# Designing a nanobody against a DUF669 domain-containing protein

Target, a DUF669 domain-containing protein from Veillonella seminalis: MIQIKTDKRQGYMTDGGKKVPYGVYKCVVTAIGVDYTGNVPYFYLKVKVLTGEHRDEYINIYQAIDTGYGIWVVNRWLQALHDNISVEFKNYQSYTELIQTILATIKDKTVFTIDYQKDNVSLVKEG

Starting nanobody, numbered sequentially along the chain: DVQLQASGGGSVQAGGSLRLSCVASQNIYDFVYMGWYRQVPGSQRERVALIFGDGTRYAGSVEGRFTISRDNAKNSIYLQMNNLKPEDSAVYYCRALDEGSYWGQGTQVTVSS

Predicted structure:
Amino acid sequence: MIQIKTDKRQGYMTDGGKKVPYGVYKCVVTAIGVDYTGNVPYFYLKVKVLTGEHRDEYINIYQAIDTGYGIWVVNRWLQALHDNISVEFKNYQSYTELIQTILATIKDKTVFTIDYQKDNVSLVKEG
Amino acid sequence: DVQLQASGGGSVQAGGSLRLSCVASQNIYDFVYMGWYRQVPGSQRERVALIFGDGTRYAGSVEGRFTISRDNAKNSIYLQMNNLKPEDSAVYYCRALDEGSYWGQGTQVTVSS
Repeated sequence: MIQIKTDKRQGYMTDGGKKVPYGVYKCVVTAIGVDYTGNVPYFYLKVKVLTGEHRDEYINIYQAIDTGYGIWVVNRWLQALHDNISVEFKNYQSYTELIQTILATIKDKTVFTIDYQKDNVSLVKEG
Repeated sequence: DVQLQASGGGSVQAGGSLRLSCVASQNIYDFVYMGWYRQVPGSQRERVALIFGDGTRYAGSVEGRFTISRDNAKNSIYLQMNNLKPEDSAVYYCRALDEGSYWGQGTQVTVSS
């Protein structure tokens, strides 16, 4: 009898995840925030692709921010979204307030270029 | 206007298995992520498992025993719960995150010794 070793790890559904392939896209930010529900806070960033084959499709980016590495990653993204103004984490409440201020400024209008790669995502404001 | 319908809860003896299902009223791959959460009376709602992109994350207490999965064609996520323990007893909720949170109604899981 052939034993399929991957059945437990293959419980993850394929083709259910990322629709937009890795690449470089023009986009607008439609959502950013911190999800505090549960034990680990997660930063999330949602962008809508503006041009090309994947126009009007979304890229979803997320990062746990319970570690210094995760906060460093998110600070880099927030700096890019916040006119390259340096961002520091002081506490979760003030961080969330900053994020919501940034979103209010840029939501659905400020155009960015996203370089969307598996382990390296960056954004640059256009214009 | 996103509706989530959770099912599959029930009673089982320790060491048993259950499979929870959650069906969304719309396409699910555009959500930031989806997941399963659980809550016992008097406690905060605990994140059990998340599914996003091609990745998953689990609470340490369930890793190796629970598996979250997604079927985009059926707009559904699932939670396969194996080797259940009494401390897994809780109301389980499915959730979708987009600009805000959409929650299913809870489904009770009870694991007896």

All structures and effects on binding described here are computed, not measured.

## Phe52Asp and Leu97Arg

Together, Phe52Asp and Leu97Arg are predicted to weaken binding greatly. In the starting nanobody, Phe52 of CDR2 rests against target Tyr62, and Leu97 of CDR3 against target Asp35 and Tyr44. The new design cannot be placed reliably, perhaps because charged groups suit these aromatic surfaces poorly.

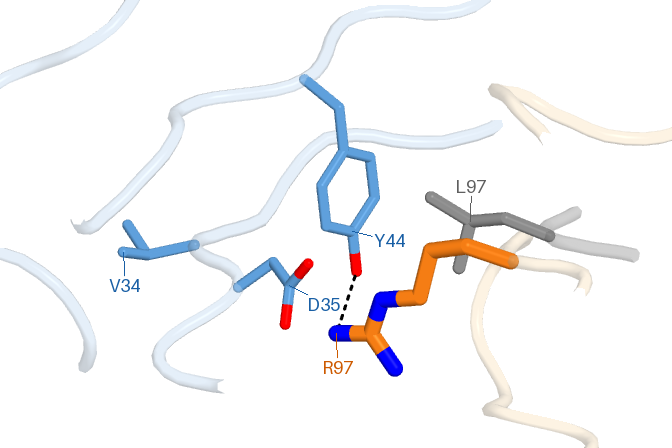
Leu97Arg beside target Asp35 and Tyr44, with the old side chain gray, the new one orange and the target's residues blue. Dashes in these pictures mark polar contacts in a single prediction; the text counts only contacts that most of the models share.

## Tyr58Trp and Asp98Gly

With Tyr58Trp and Asp98Gly, predicted affinity is far lower and the binding position uncertain. The nanobody's Tyr58, in CDR2, has no steady partner, but Asp98 in CDR3 forms a salt bridge with target Lys46. Glycine cannot replace that charge, a plausible cost, though the tryptophan may contribute.

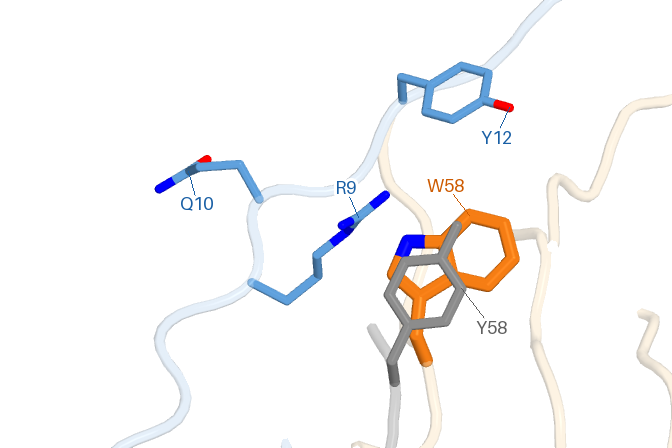
Tyr58Trp near target Arg9, Gln10 and Tyr12.

## Arg57Tyr and Leu97Asn

The design carrying Arg57Tyr and Leu97Asn ranks far lower and has no dependable orientation. The changes remove a CDR2 arginine that hydrogen-bonds to target Tyr42, and put a polar amide where leucine meets target Tyr44. Either could matter.

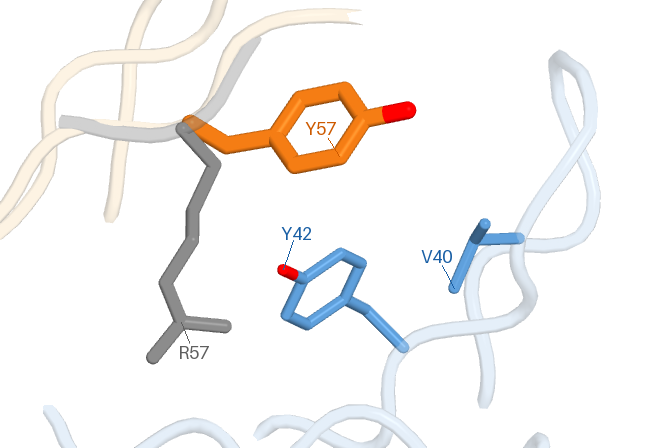
Arg57Tyr, laid onto the earlier design's pose, with target Val40 and Tyr42.

## Phe31Thr and Phe52Glu

Combining Phe31Thr with Phe52Glu is predicted to be very harmful, and the model finds no convincing complex. Phe31 in CDR1 bonds to target Asn60 through its backbone, which threonine could also do in principle. Suspicion therefore leans toward position 52, where an acid again replaces the ring against target Tyr62.

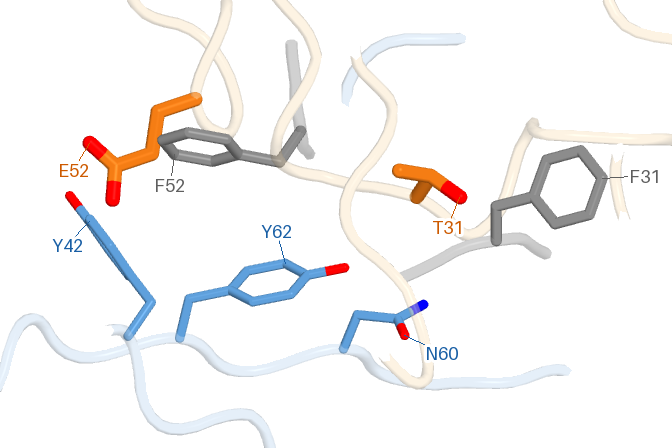
Phe52Glu and Phe31Thr with target Tyr42, Asn60 and Tyr62.

## Thr56Leu and Arg95Asn

Thr56Leu with Arg95Asn is expected to give a much weaker binder. Thr56 in CDR2 only grazes target Tyr12, whereas Arg95 in CDR3 forms a salt bridge with target Asp35 and leans on Thr37. Short, neutral asparagine cannot supply that bridge, which may explain why the design has no settled position.

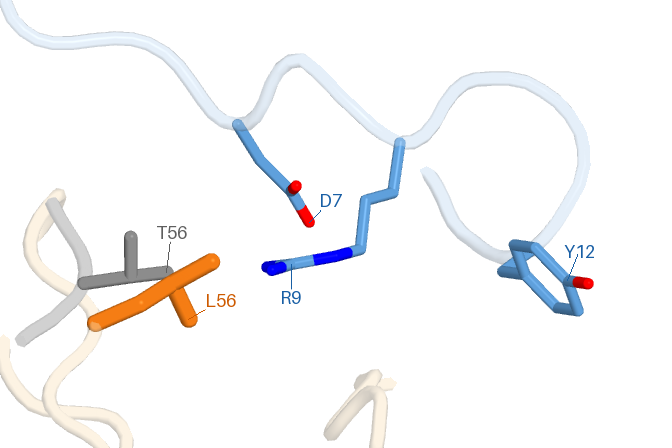
Thr56Leu near target Asp7, Arg9 and Tyr12.

## Tyr29Phe and Leu97Gln

For Tyr29Phe and Leu97Gln, predicted affinity is again far lower, with the geometry unresolved. Phenylalanine preserves the CDR1 ring that lies against target Lys19, losing only a hydroxyl. Glutamine is another polar replacement at 97, suggesting that the surface by target Tyr44 prefers a hydrophobic partner. The starting nanobody remains the current lead.

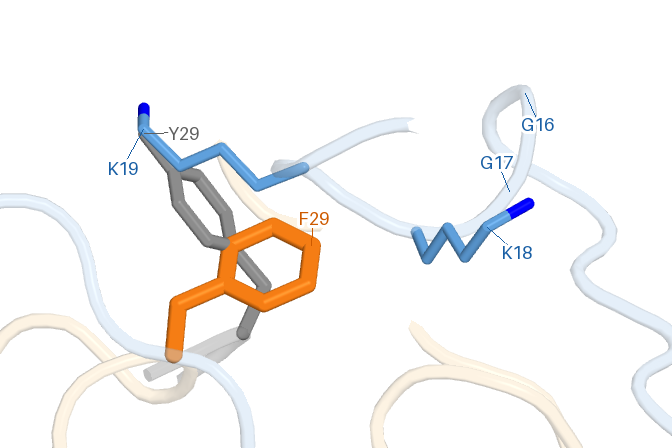
Tyr29Phe beside the target loop from Gly16 to Lys19.

## Phe31His and Tyr58Trp

Pairing Phe31His with Tyr58Trp ranks lower and leaves the placement doubtful. The nanobody's Phe31 bonds to target Asn60 only through its backbone, and its Tyr58 has no lasting contact, so the contacts offer little explanation.

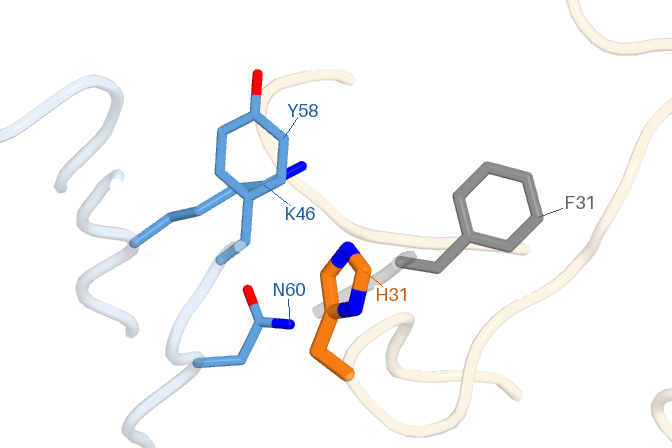
Phe31His, laid onto the earlier design's pose, with target Lys46, Tyr58 and Asn60.

## Gly53Asp and Leu97Phe

Gly53Asp and Leu97Phe are together predicted to strengthen binding, and this design becomes the current lead. Gly53 in CDR2 merely skims the target's Gly16–Lys18 loop, whereas aspartate settles against Lys18. Phe97 keeps leucine's contacts with target Asp35 and Tyr44, offering a hydrophobic ring.

The nanobody also shifts. Its Tyr29 gains a hydrogen bond to the target's Gly17 backbone, and its Asp54 one to target Tyr22. Its Arg47 and Glu99 lose salt bridges to target Asp35 and Lys107, and its Arg70 lets go of the Gly16 backbone. The gain may reflect this whole rearrangement.

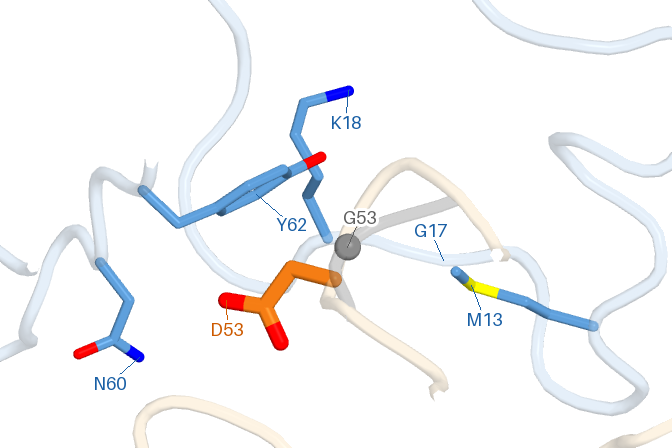
Gly53Asp among target Met13, Gly17, Lys18, Asn60 and Tyr62.

## Asp53Ser and Phe97Leu

Asp53Ser with Phe97Leu is predicted to be harmless but no improvement, so the current lead stays. Serine still meets target Lys18, and leucine still covers Asp35 and Tyr44. The nanobody moves, giving up the new bonds from Tyr29 and Asp54 while its Glu99 regains target Lys107. Neither the charge at 53 nor the ring at 97 appears indispensable.

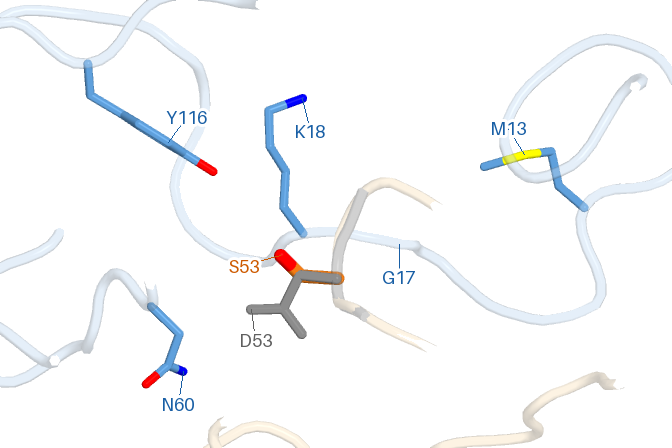
Asp53Ser near target Met13, Gly17 and Lys18.

## Phe52Pro, Gly55Ile and Glu99His

Predicted affinity is lower with Phe52Pro, Gly55Ile and Glu99His. As the nanobody repositions, Pro52 keeps contact with target Tyr62 and bonds to it through the backbone, but loses phenylalanine's contact with Tyr42. Ile55, like the glycine before it, hardly engages the target, and His99 adds target Tyr44 to an existing contact with Ala31. The missing ring at 52 is one possible cause.

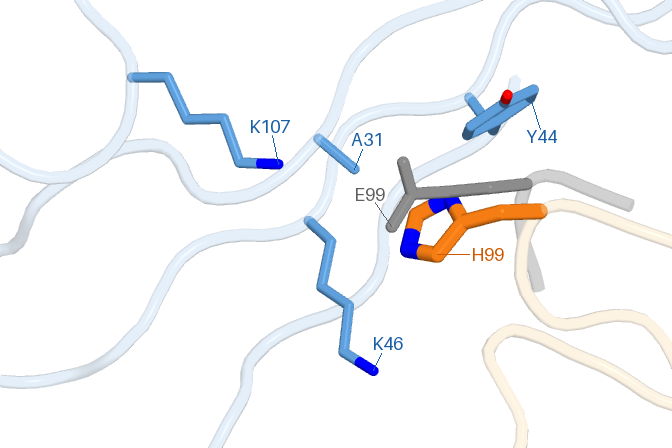
Glu99His with target Ala31, Tyr44, Lys46 and Lys107.

## Asp54Arg and Phe97Leu

Asp54Arg plus Phe97Leu ranks about level with the current lead and is not carried forward. Asp54 in CDR2 lies against target Lys18 and hydrogen-bonds to Tyr22, Tyr62 and the Gln10 backbone. In a shifted complex, the longer arginine lies along target Lys19 and Tyr22, bonding to Tyr116 and the Val20 backbone. One polar network seems to substitute for another, while Leu97 keeps phenylalanine's partners.

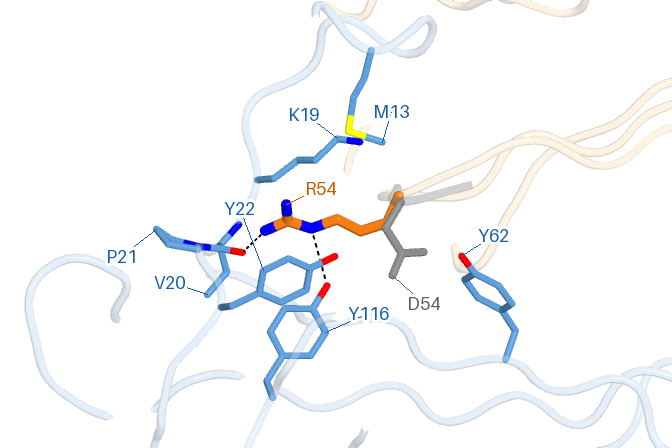
Asp54Arg with target Lys19, Val20, Tyr22, Tyr62 and Tyr116.

## Tyr33Lys and Thr56Lys

Introducing Tyr33Lys and Thr56Lys is predicted to weaken binding sharply, leaving no trustworthy complex. Tyr33 in CDR1 hydrogen-bonds to target Asp35 and rests on Tyr42, while Thr56 only brushes target Asp7. A nearby acid evidently does not guarantee that lysine will fit, possibly because its charge is costly to bury.

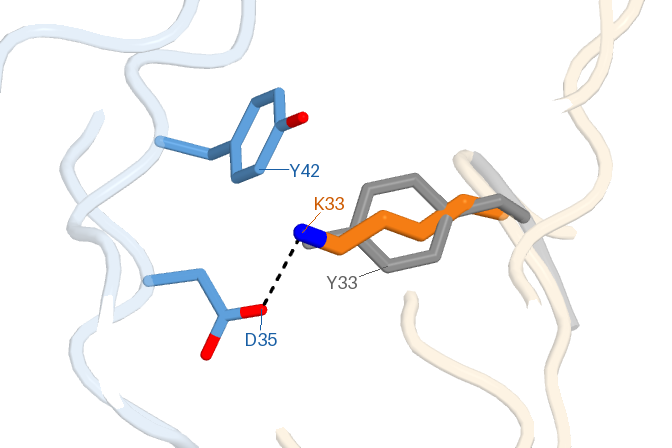
Tyr33Lys beside target Asp35 and Tyr42.

## Val32Ile and Glu99Arg

With Val32Ile and Glu99Arg, the design is expected to be a stronger binder, and it becomes the current lead. Val32 in CDR1 touches target Asn60; after a shift, the larger isoleucine also reaches Tyr44 and Lys46. Arg99 keeps target Ala31 and adds Tyr44, but brings positive charge close to Lys107. Fuller packing may outweigh that repulsion.

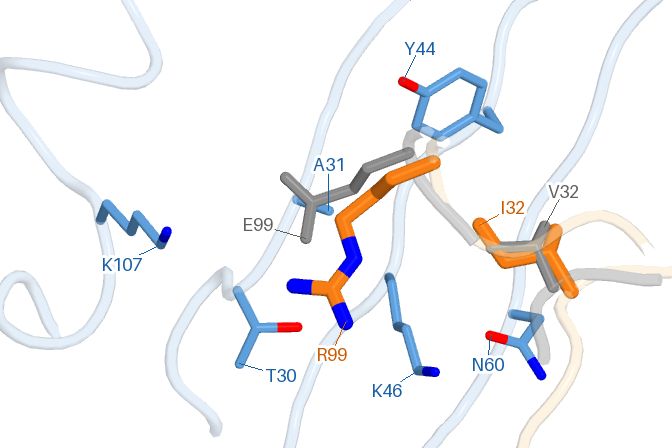
Glu99Arg and Val32Ile with target Ala31, Tyr44, Lys46, Asn60 and Lys107.

## Tyr33Thr and Arg57Asp

Tyr33Thr and Arg57Asp are jointly predicted to be helpful, and both are carried forward. Threonine gives up tyrosine's hydrogen bond to target Asp35 and contacts Tyr62 instead. Arg57 by now only skirts target Tyr42 and Tyr62, whereas Asp57 sits against Tyr42 and hydrogen-bonds to it.

The shorter side chains may allow a closer seating. The nanobody's Ile32 reaches target Tyr62, its Tyr29 meets Lys18, and its framework Arg47 bonds to Tyr42, although its Asp54 loses a bond to Tyr62.

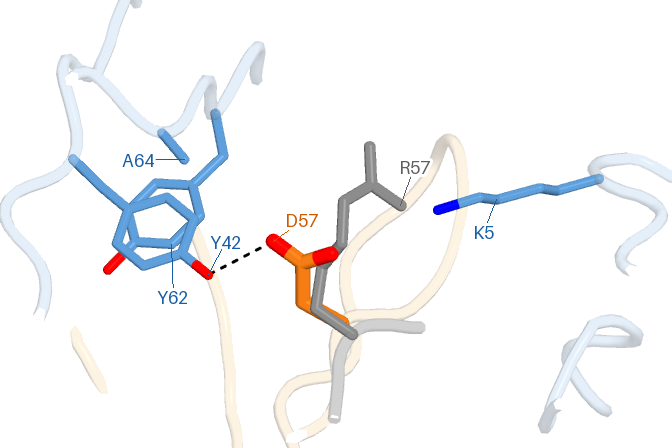
Arg57Asp with target Tyr42, Tyr62 and Ala64.

## Asp30Val, Asp53Ser and Arg99Glu

The combination of Asp30Val, Asp53Ser and Arg99Glu ranks higher and becomes the current lead. In CDR1, Val30 loses aspartate's backbone bond to target Lys46 and only grazes Asn60. Ser53 stays against target Lys18, while neighboring Asp54 loses its bond to Tyr22. Restoring Glu99 sacrifices contact with target Tyr44 but removes a positive charge now close to Lys46. That relief could explain the gain, though no change is tested alone.

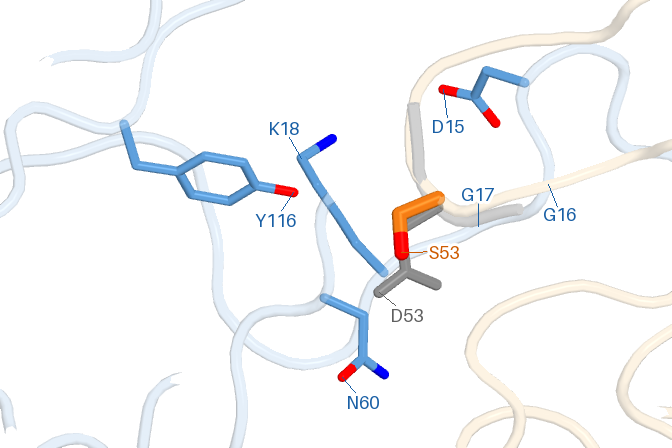
Asp53Ser beside the target loop from Asp15 to Lys18.

## Leu50Trp and Ser53Lys

Leu50Trp with Ser53Lys makes predicted affinity far lower, and the nanobody's position becomes uncertain. Leu50 in CDR2 fits against target Tyr42, where tryptophan may be too bulky. Lysine at 53 replaces a small contact with target Lys18 by a long side chain of like charge.

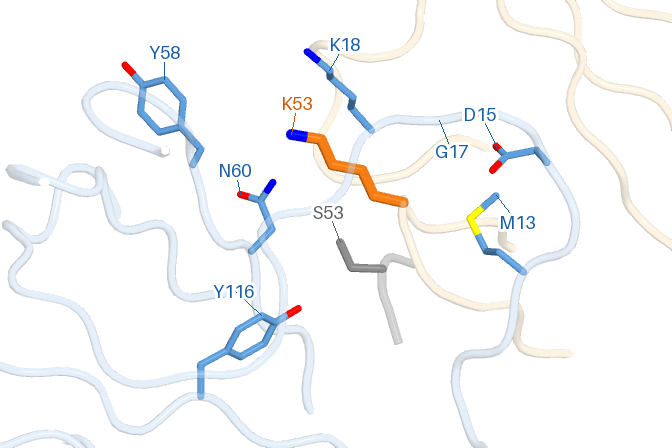
Ser53Lys near target Asp15, Gly17 and Lys18.

## The resulting nanobody

The best design carries Asp30Val, Val32Ile, Tyr33Thr, Gly53Ser, Arg57Asp and Leu97Phe. It ranks far higher than the start, and its interface is predicted with confidence.

Final sequence: DVQLQASGGGSVQAGGSLRLSCVASQNIYVFITMGWYRQVPGSQRERVALIFSDGTDYAGSVEGRFTISRDNAKNSIYLQMNNLKPEDSAVYYCRAFDEGSYWGQGTQVTVSS

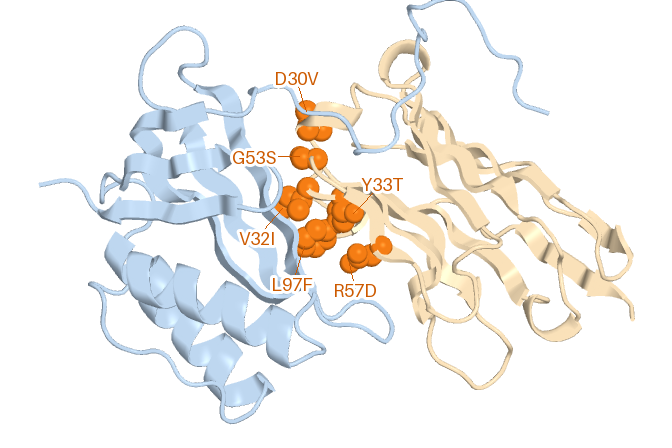
The final complex, with the target pale blue, the nanobody pale orange and side chains that differ from the start as orange spheres.

## What this target wants from a binder

The predictions favor close packing over the target's strand tyrosines, Tyr42, Tyr44 and Tyr62. On the nanobody, that means isoleucine at 32, leucine at 50, phenylalanine at 52, and phenylalanine or leucine at 97. Small Thr33 is favored together with Asp57, which hydrogen-bonds to target Tyr42.

Around this core, the favored designs keep Arg95 paired with target Asp35 and Asp98 with target Lys46. The nanobody's Tyr29 and a small serine or aspartate at 53 meet the target's Lys18–Lys19 loop, while framework Tyr37, Gln44, Arg47 and Trp103 contact the Thr37–Val40 loop. Positions 54 and 99 appear to tolerate either charge, though the best design has acids at both.

The predictions disfavor designs with polar or charged residues at 97, acids or proline at 52, lysine at 33 or 53, tryptophan at 50 or 58, or loss of the charges at 95 and 98. Because every change is tested in combination, these are inferred preferences, best supported where they recur, as at 52 and 97.